# An antibody Fv against an Rhs protein of Pseudomonas savastanoi

Target sequence: MAREARAKELYGKRYGKENVLSERYLRNADGKIAKDPLTGEARRIDFVIKNSDGSGTAKEITSLTADKTGQLSKETRIREVGGTFVRDPKTKKLIEVRDVSTVVRAR

Starting antibody: VH: QVQLVQSGSELKKPGASVRISCKASGYTSTSGNVNWVRQAPGQGLEWMGWIKTFTGRPTYAQAFTGRFVFSLDTSVNTAYLQINSLEAGDTAVYYCARKMGSEGIYKEYWGQGTLVTVSS VL: QSALTQPPSASGSPGQSVTISCTGTSSNIGLFIGYSWYQQHPGSAPKLIIYEVKKFRSGVPDRFSGSKSGNTASLTVSGLQAEDEADYYCSSRFVDRVRVFGGGTKLTVL

Folding the sequences together gives this model.
């Protein structure tokens, strides 16, 4: 089973499927997709877990050995200039992701 | 062009409070943050934390989680640093710095600094 | 005790090249993400000269350059000039969106 599919299933059981968002782009507070001020690229988050306080927790699922420094650097640049939101596709509301993605390594 | 103008120097006694202002003039983005940086006399730069301009949510470095309070007044485009229960060790220059992204271009502006002297 | 270690001083003669290092300490688990460099002349606010290892383009001479290898960032000033005499600080992010400055390097032009 692919790592991402396994993680989605586990998060769905742990947090409730309605609280697990997949493949969400970081956005500015105005709702537009945020761009890295260095490269102009967007950042897609593997999973965002909706918390009870209305915020989100970002997870990046990867292999034991993959180098994620470049993606995390891009993410932090975007976040530093205000790109800290994702859109919930069901409610259409913006959710603030208050911290940079936690890297989760799995086989 | 954006300028950040900070309030003037302050001379305070231990136990007092001070509030430093940092007003942005010129064009500013609706997103980004304001960072606060301390520099004690003859010492290096020390990041104190930031406040996000859209949400007003502050984040403090561990050493500054207590007597230090960040706030905003967006109606006058001004950020504030309040220091309560001043100690002699708070004597320093305090800088504000605003980081913004505009059209995929990184921009960073610094205030001129505010000297706070805490003396008996 | 900054988590980013810089030499306290550096020097060079006009026209020479000087490199200032900035190394993340091993006291915390994790990697510093992105390195920036600031120049500060006496009595002035710091000025960003290198953004995230790359040259900051507005008003910064081409003789300033940055590089990174592993957990060490380097600032190189080539063609050293008198106005380059200043304090230089590296800055980076640590886990949990914490920003850190290095202790600073005083660059003297001989």
């Amino acid at each position: 089973m692919a790592r991402e599919a396994r993680a989605k299933e586990l998060y769905g059981k742990r947090y409730g499927k309605e609280n697990v968002l997949s493949e969400r782009y970081l956005r500015n507070a105005d709702g537009k997709i945020a761009k890295d001020p260095l490269t102009g690229e967007a950042r897609r988050i593997d999973f965002v877990i909706k918390n009870s306080d209305g915020s989100g927790t970002a997870k990046e699922i990867t292999s034991l050995t993959a180098d994620k420094t470049g993606q995390l650097s891009k993410e932090t640049r975007i976040r530093e200039v205000g790109g800290t939101f994702v859109r919930d596709p069901k409610t259409k509301k913006l959710i603030e992701v208050r911290d940079v993605s936690t890297v989760v390594r799995a086989r | 062009q954006v300028q950040l103008v900070q309030s003037g120097s302050e001379l305070k006694k231990p136990g007092a409070s001070v509030r430093i202002s940092c007003k942005a003039s010129g064009y500013t983005s609706t997103s980004g943050n304001v960072n606060w940086v301390r520099q004690a006399p003859g010492q290096g730069l020390e990041w104190m934390g930031w406040i996000k301009t859209f949400t007003g949510r502050p984040t403090y470095a561990q050493a500054f989680t207590g007597r230090f309070v960040f706030s905003l007044d967006t109606s006058v485009n001004t950020a504030y640093l309040q220091i309560n229960s001043l100690e002699a060790g708070d004597t320093a220059v305090y800088y504000c710095a605003r980081k913004m992204g505009s059209e995929g271009i990184y921009k960073e502006y610094w205030g001129q600094g505010t000297l706070v002297t805490v003396s008996s | 005790q900054s988590a980013l270690t810089q030499p306290p001083s550096a020097s060079g003669s006009p026209g020479q090249s000087v490199t200032i290092s900035c190394t993340g300490t091993s006291s915390n688990i994790g990697l510093f993400i992105g390195y920036s460099w600031y120049q500060q002349h006496p009595g002035s606010a710091p000025k960003l000269i290198i953004y995230e290892v790359k040259k900051f383009r507005s008003g910064v001479p081409d003789r300033f350059s940055g590089s990174k290898s592993g957990n060490t960032a380097s600032l190189t000033v080539s063609g050293l000039q008198a106005e380059d005499e200043a304090d230089y600080y590296c800055s980076s992010r640590f886990v949990d969106r914490v920003r850190v400055f290095g202790g600073g390097t005083k660059l003297t032009v001989l």

The site spans the target's helical stretch from L72 to V81, loop residues including A29, P37, L38, R98 and V100, and strand residues F85 and E96. Antibody residues carry HC (heavy chain) or LC (light chain) and are numbered sequentially along each chain; unprefixed residues are the target's.

Every structure and binding effect here comes from computation, not experiment. Each mutant is made from, and compared with, the reference: the best design so far.

## CDR-L3 and the HC aromatics

Does LC R97M give the target a stronger predicted partner than the starting antibody? Yes, a stronger one. The CDR-L3 arginine forms a salt bridge with D99, whereas methionine lies against T76, R79, E80 and V100. A flexible, nonpolar chain probably suits the carbon-rich parts of these residues. This mutant becomes the reference.

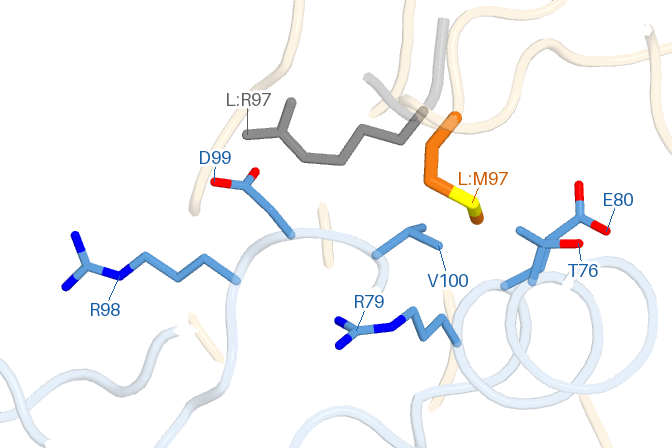
LC R97M near T76, R79, E80, D99 and V100, with the old side chain gray, the new one orange and target residues blue. The close-ups each come from a single predicted structure, whose polar contacts are dashed; only those that persist from model to model count as bonds in the text.

Is HC F54V predicted to bind more strongly or more weakly than the reference? Neither; it is about on par. In CDR-H2, phenylalanine touches A29 and F85, and valine reaches only A29, so the ring seems dispensable. The reference stays.

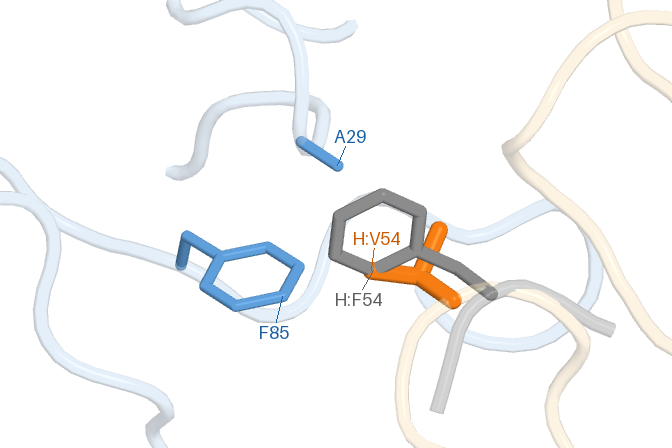
HC F54V beside A29 and F85.

True or false: LC V95G would cost some predicted binding. True, binding is lost. This CDR-L3 valine only grazes T76 and V100, and glycine grazes just V100. However, LC M97 also loses V100, and HC K52 approaches the like-charged R79. Glycine may loosen the loop.

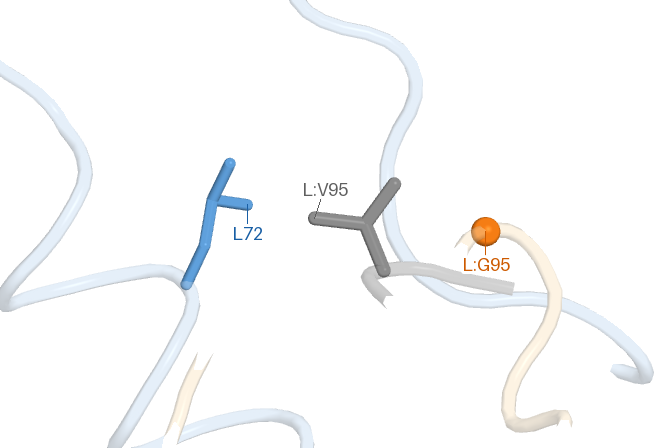
LC V95G with L72.

Is complex formation predicted to be favoured or disfavoured by HC Y106L? Disfavoured. The CDR-H3 tyrosine spans P37 and V81, while leucine keeps only P37. HC N33 also loses its hydrogen bond to the E80 backbone. Leucine is probably too short to cover both residues.

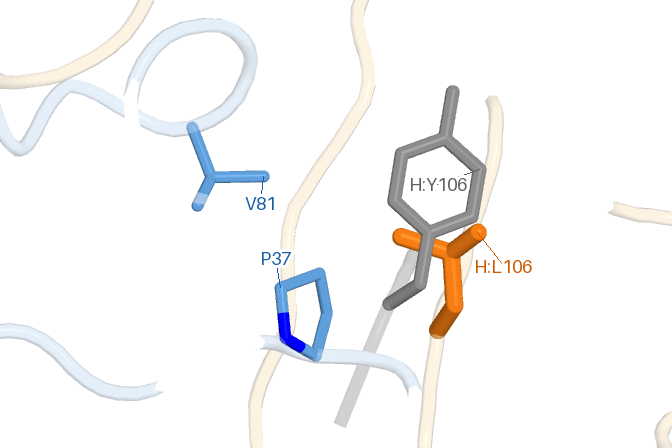
HC Y106L beside P37 and V81.

Does LC R93Y make a stronger partner in the model? No, a weaker one. This CDR-L3 arginine rests on T76, hydrogen-bonds to it and pairs with E80. Tyrosine keeps only the packing on T76, though LC E52 gains contact with L38. The rigid ring may fit poorly beside the helix.

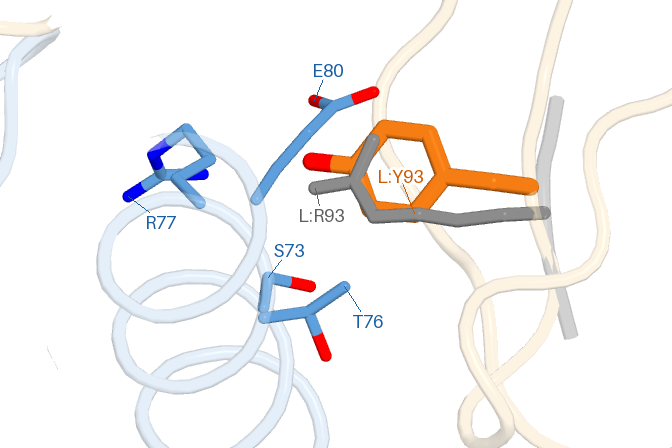
LC R93Y among S73, T76, R77 and E80.

## The LC framework and the loops around the helix

Is LC Y51D a stronger or weaker predicted binder? Far weaker. The framework tyrosine lies against P37, L38 and R77; with aspartate, the model cannot place the antibody on the target reliably. A short, charged group is probably a poor replacement for a ring covering proline and leucine.

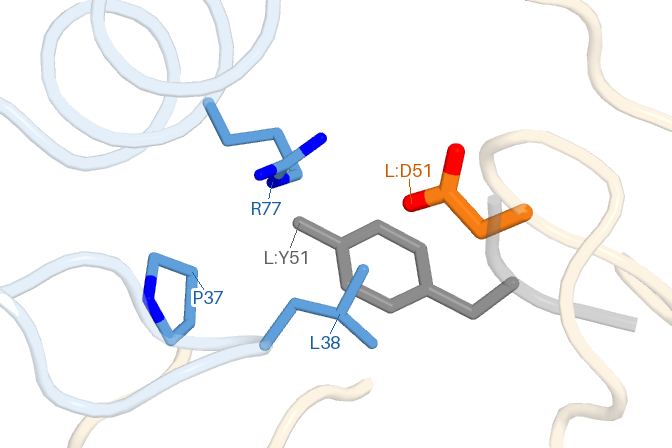
LC Y51D beside P37, L38 and R77.

True or false: HC K52S + HC R57N + HC Y106L + LC L31S would reduce predicted binding. True. Both CDR-H2 substitutions remove salt bridges to E96, although HC N57 still touches R98 without arginine's like charge. HC L106 again misses V81, and HC N33 loses its bond to E80. LC 31 has no lasting contact either way. HC Y106L is unfavourable alone, so the others' share is unclear.

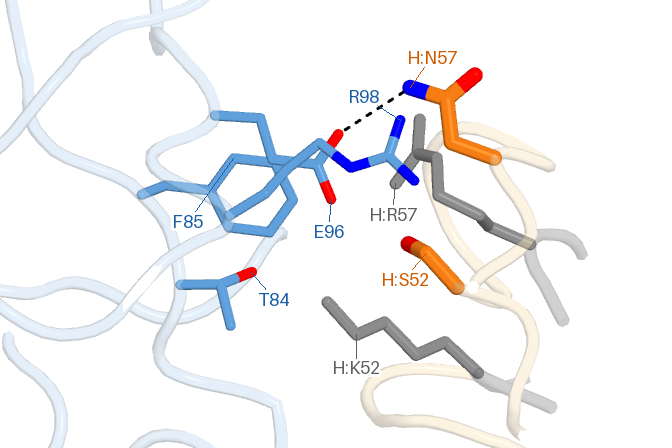
HC R57N + HC K52S near T84, F85, E96 and R98.

Does the model favour or disfavour the complex with LC R93L? Neither; formation is about unaffected, and the reference stays. Leucine gives up the hydrogen bond to T76 and the salt bridge to E80, but packs against both residues. Charge therefore seems optional here, and tyrosine's setback more likely reflects shape or its lack of contact with E80.

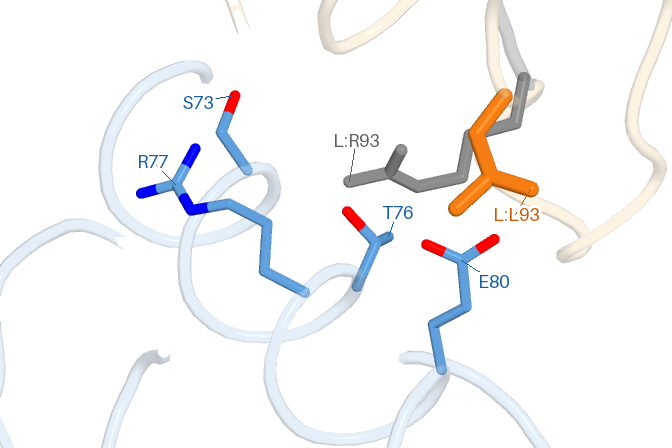
LC R93L among S73, T76, R77 and E80.

## CDR-H1, CDR-H2 and their neighbours

Does HC V34M give the target a stronger predicted partner? Yes. Neither residue at this CDR-H1 position holds a contact with the target, so the contacts do not explain the gain. Methionine might support the loop from within. This mutant becomes the reference.

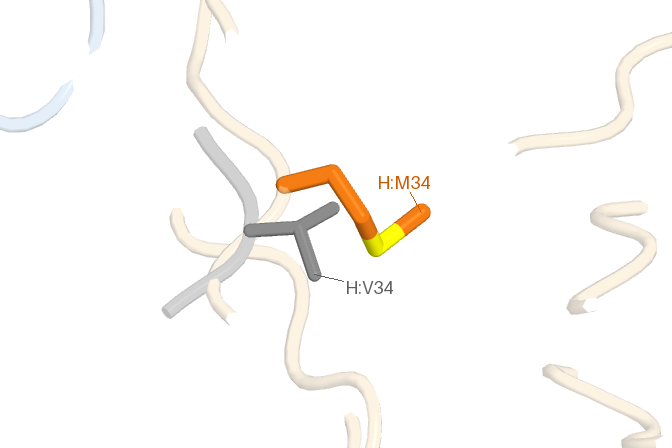
HC V34M, with no target residue close enough to draw.

Is HC S31Y + HC F54L + HC Y106Q + LC R93K expected to bind more strongly or more weakly? Far more weakly. HC Y31 reaches N28, A29 and D30, hydrogen-bonding to D30, and LC K93 keeps T76 while pairing with E80. But HC L54 loses A29, HC Q106 loses V81, and E80 loses its hydrogen bond from HC N33 and its salt bridge with HC K99. Disruption around E80 and V81 may outweigh the additions, though no single mutation can be blamed.

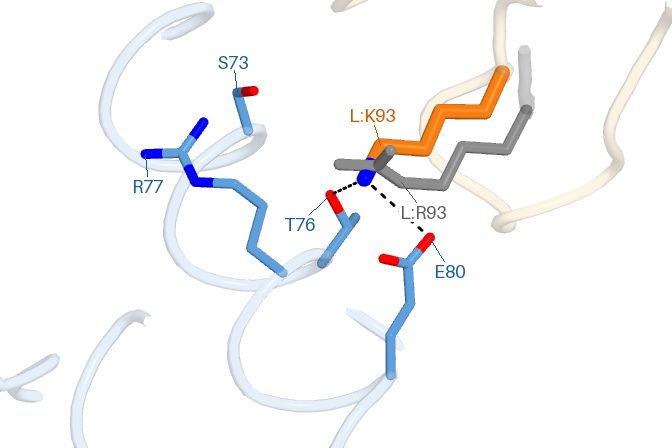
LC R93K among S73, T76, R77 and E80.

True or false: HC S31N + HC K52N + HC M100P + HC E108S would sacrifice some computed binding. True. HC N31 touches N28 and hydrogen-bonds to A29 and D30. HC 52 shifts from grazing T84 and E96 to grazing F85. In CDR-H3, HC 100 still only brushes V81 and HC 108 has no stable contact, yet HC Y106 loses V81. Proline may reshape that loop, but its effect is not isolated.

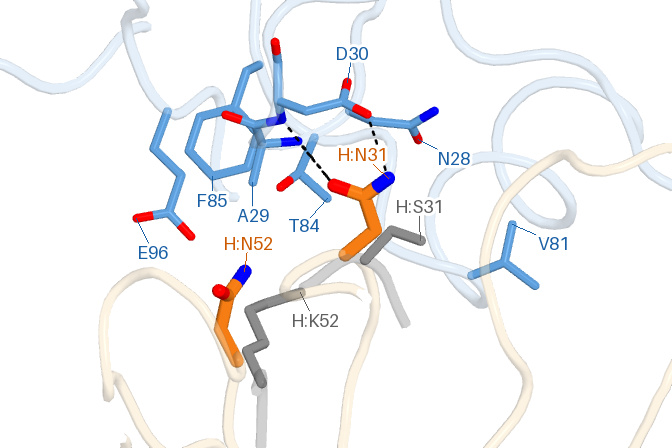
HC S31N + HC K52N near N28, A29, D30, V81, T84, F85 and E96.

Is the modelled complex favoured or disfavoured by HC K52L + HC F54A + HC K99L + LC D96N? Favoured. HC L52 settles against F85 and E96, where lysine only skims T84 and E96. HC A54 keeps F85 but leaves A29. HC L99 gives up the E80 salt bridge, and LC N96 just brushes V100.

Around T76, LC I33 gains packing and LC V95 a backbone hydrogen bond, while LC R93 and LC M97 lose contact. Nonpolar packing on F85 may help, but the credit belongs to the whole set, which enters the reference.

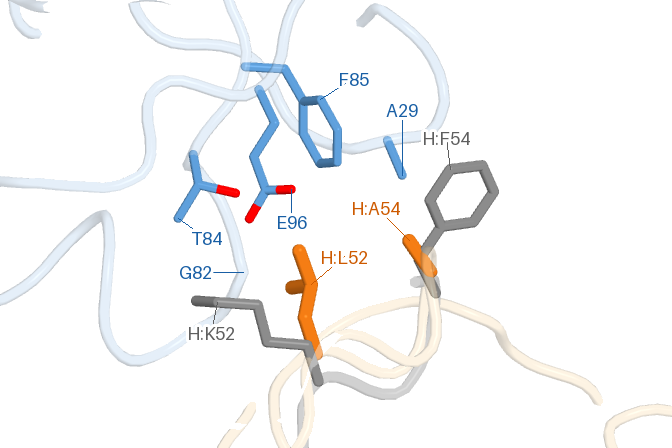
HC K52L + HC F54A near A29, G82, T84, F85 and E96.

## The target's T76 and P37 patches

Does LC V95K offer a stronger predicted partner? No, a weaker one. Valine's backbone hydrogen bond to T76 disappears, and lysine finds no lasting contact. LC I33 also leaves T76 as LC R93 returns to it. Together with the glycine result, this suggests that valine's branched side chain helps shape CDR-L3.

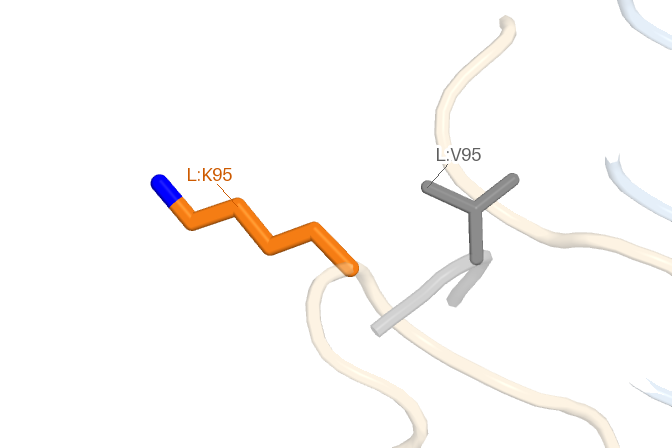
LC V95K, with the old binder laid onto the new pose and no target residue close enough to draw.

Is HC Y106L a stronger or weaker predicted binder in this changed background? Weaker. Leucine again keeps P37 and loses V81. HC L99 now packs against V81 and E80, but LC Y51 loses P37 and LC V95 its bond to T76. Covering V81 from elsewhere apparently does not replace the tyrosine.

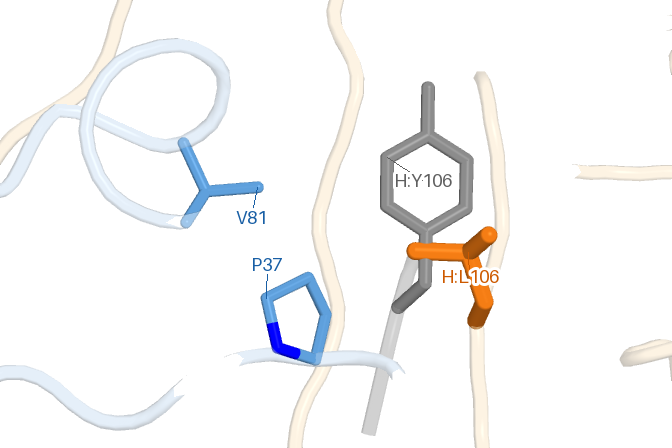
HC Y106L beside P37 and V81.

True or false: LC Y51L would cost some predicted binding. True. Tyrosine covers P37 and L38, whereas leucine touches only R77. LC V95 also loses T76, and LC M97 loses E80. Nonpolar character alone seems insufficient; the ring's breadth probably matters.

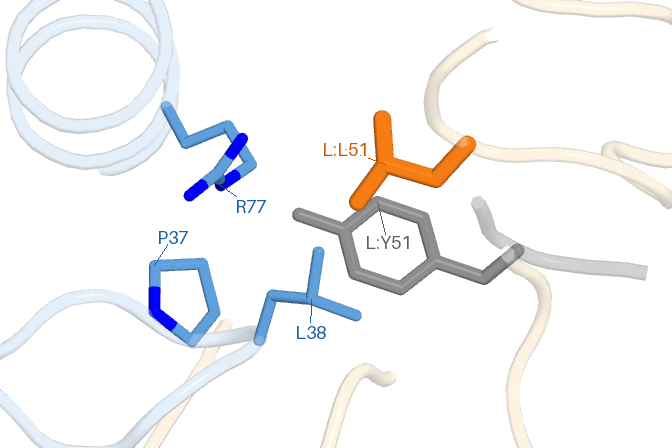
LC Y51L beside P37, L38 and R77.

## What the target wants

The best design carries HC V34M + HC K52L + HC F54A + HC K99L + LC D96N + LC R97M. It is predicted to bind far better than the start, with a confidently modelled interface.

Final antibody: VH: QVQLVQSGSELKKPGASVRISCKASGYTSTSGNMNWVRQAPGQGLEWMGWILTATGRPTYAQAFTGRFVFSLDTSVNTAYLQINSLEAGDTAVYYCARLMGSEGIYKEYWGQGTLVTVSS VL: QSALTQPPSASGSPGQSVTISCTGTSSNIGLFIGYSWYQQHPGSAPKLIIYEVKKFRSGVPDRFSGSKSGNTASLTVSGLQAEDEADYYCSSRFVNMVRVFGGGTKLTVL

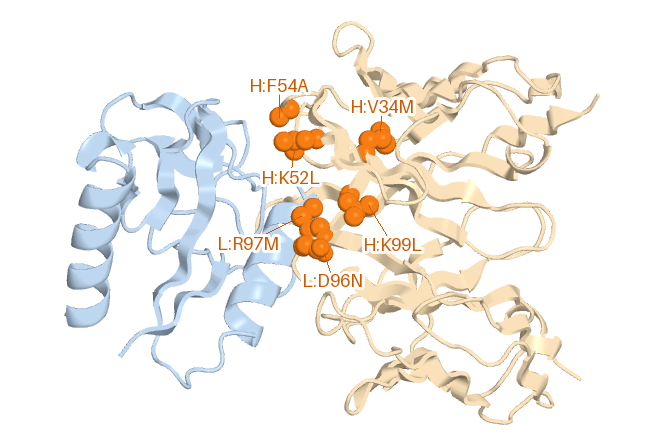
The final complex, with the target pale blue, the binder pale orange and side chains that differ from the start as orange spheres.

The predictions favour tyrosines on both sides of P37: LC Y51 reaching L38, and HC Y106 reaching V81. Along the helix they favour methionine at LC 97 and valine at LC 95, with LC I33 against S73 and T76. HC M34 is preferred to valine despite making no steady contact.

In the final model, E80 pairs with LC R93 and LC R99, and its backbone accepts a hydrogen bond from HC N33. Not every salt bridge seems necessary, since leucine is tolerated at LC 93 in an earlier background. On the strands, HC L52 and HC A54 meet F85, a pairing supported only as part of a larger set, while HC R57 pairs with E96.

The predictions argue against replacing either tyrosine with a smaller residue, especially aspartate at LC 51, and against glycine or lysine at LC 95 or tyrosine at LC 93. New hydrogen bonds to D30 do not rescue mutants that lose the contact between HC 106 and V81.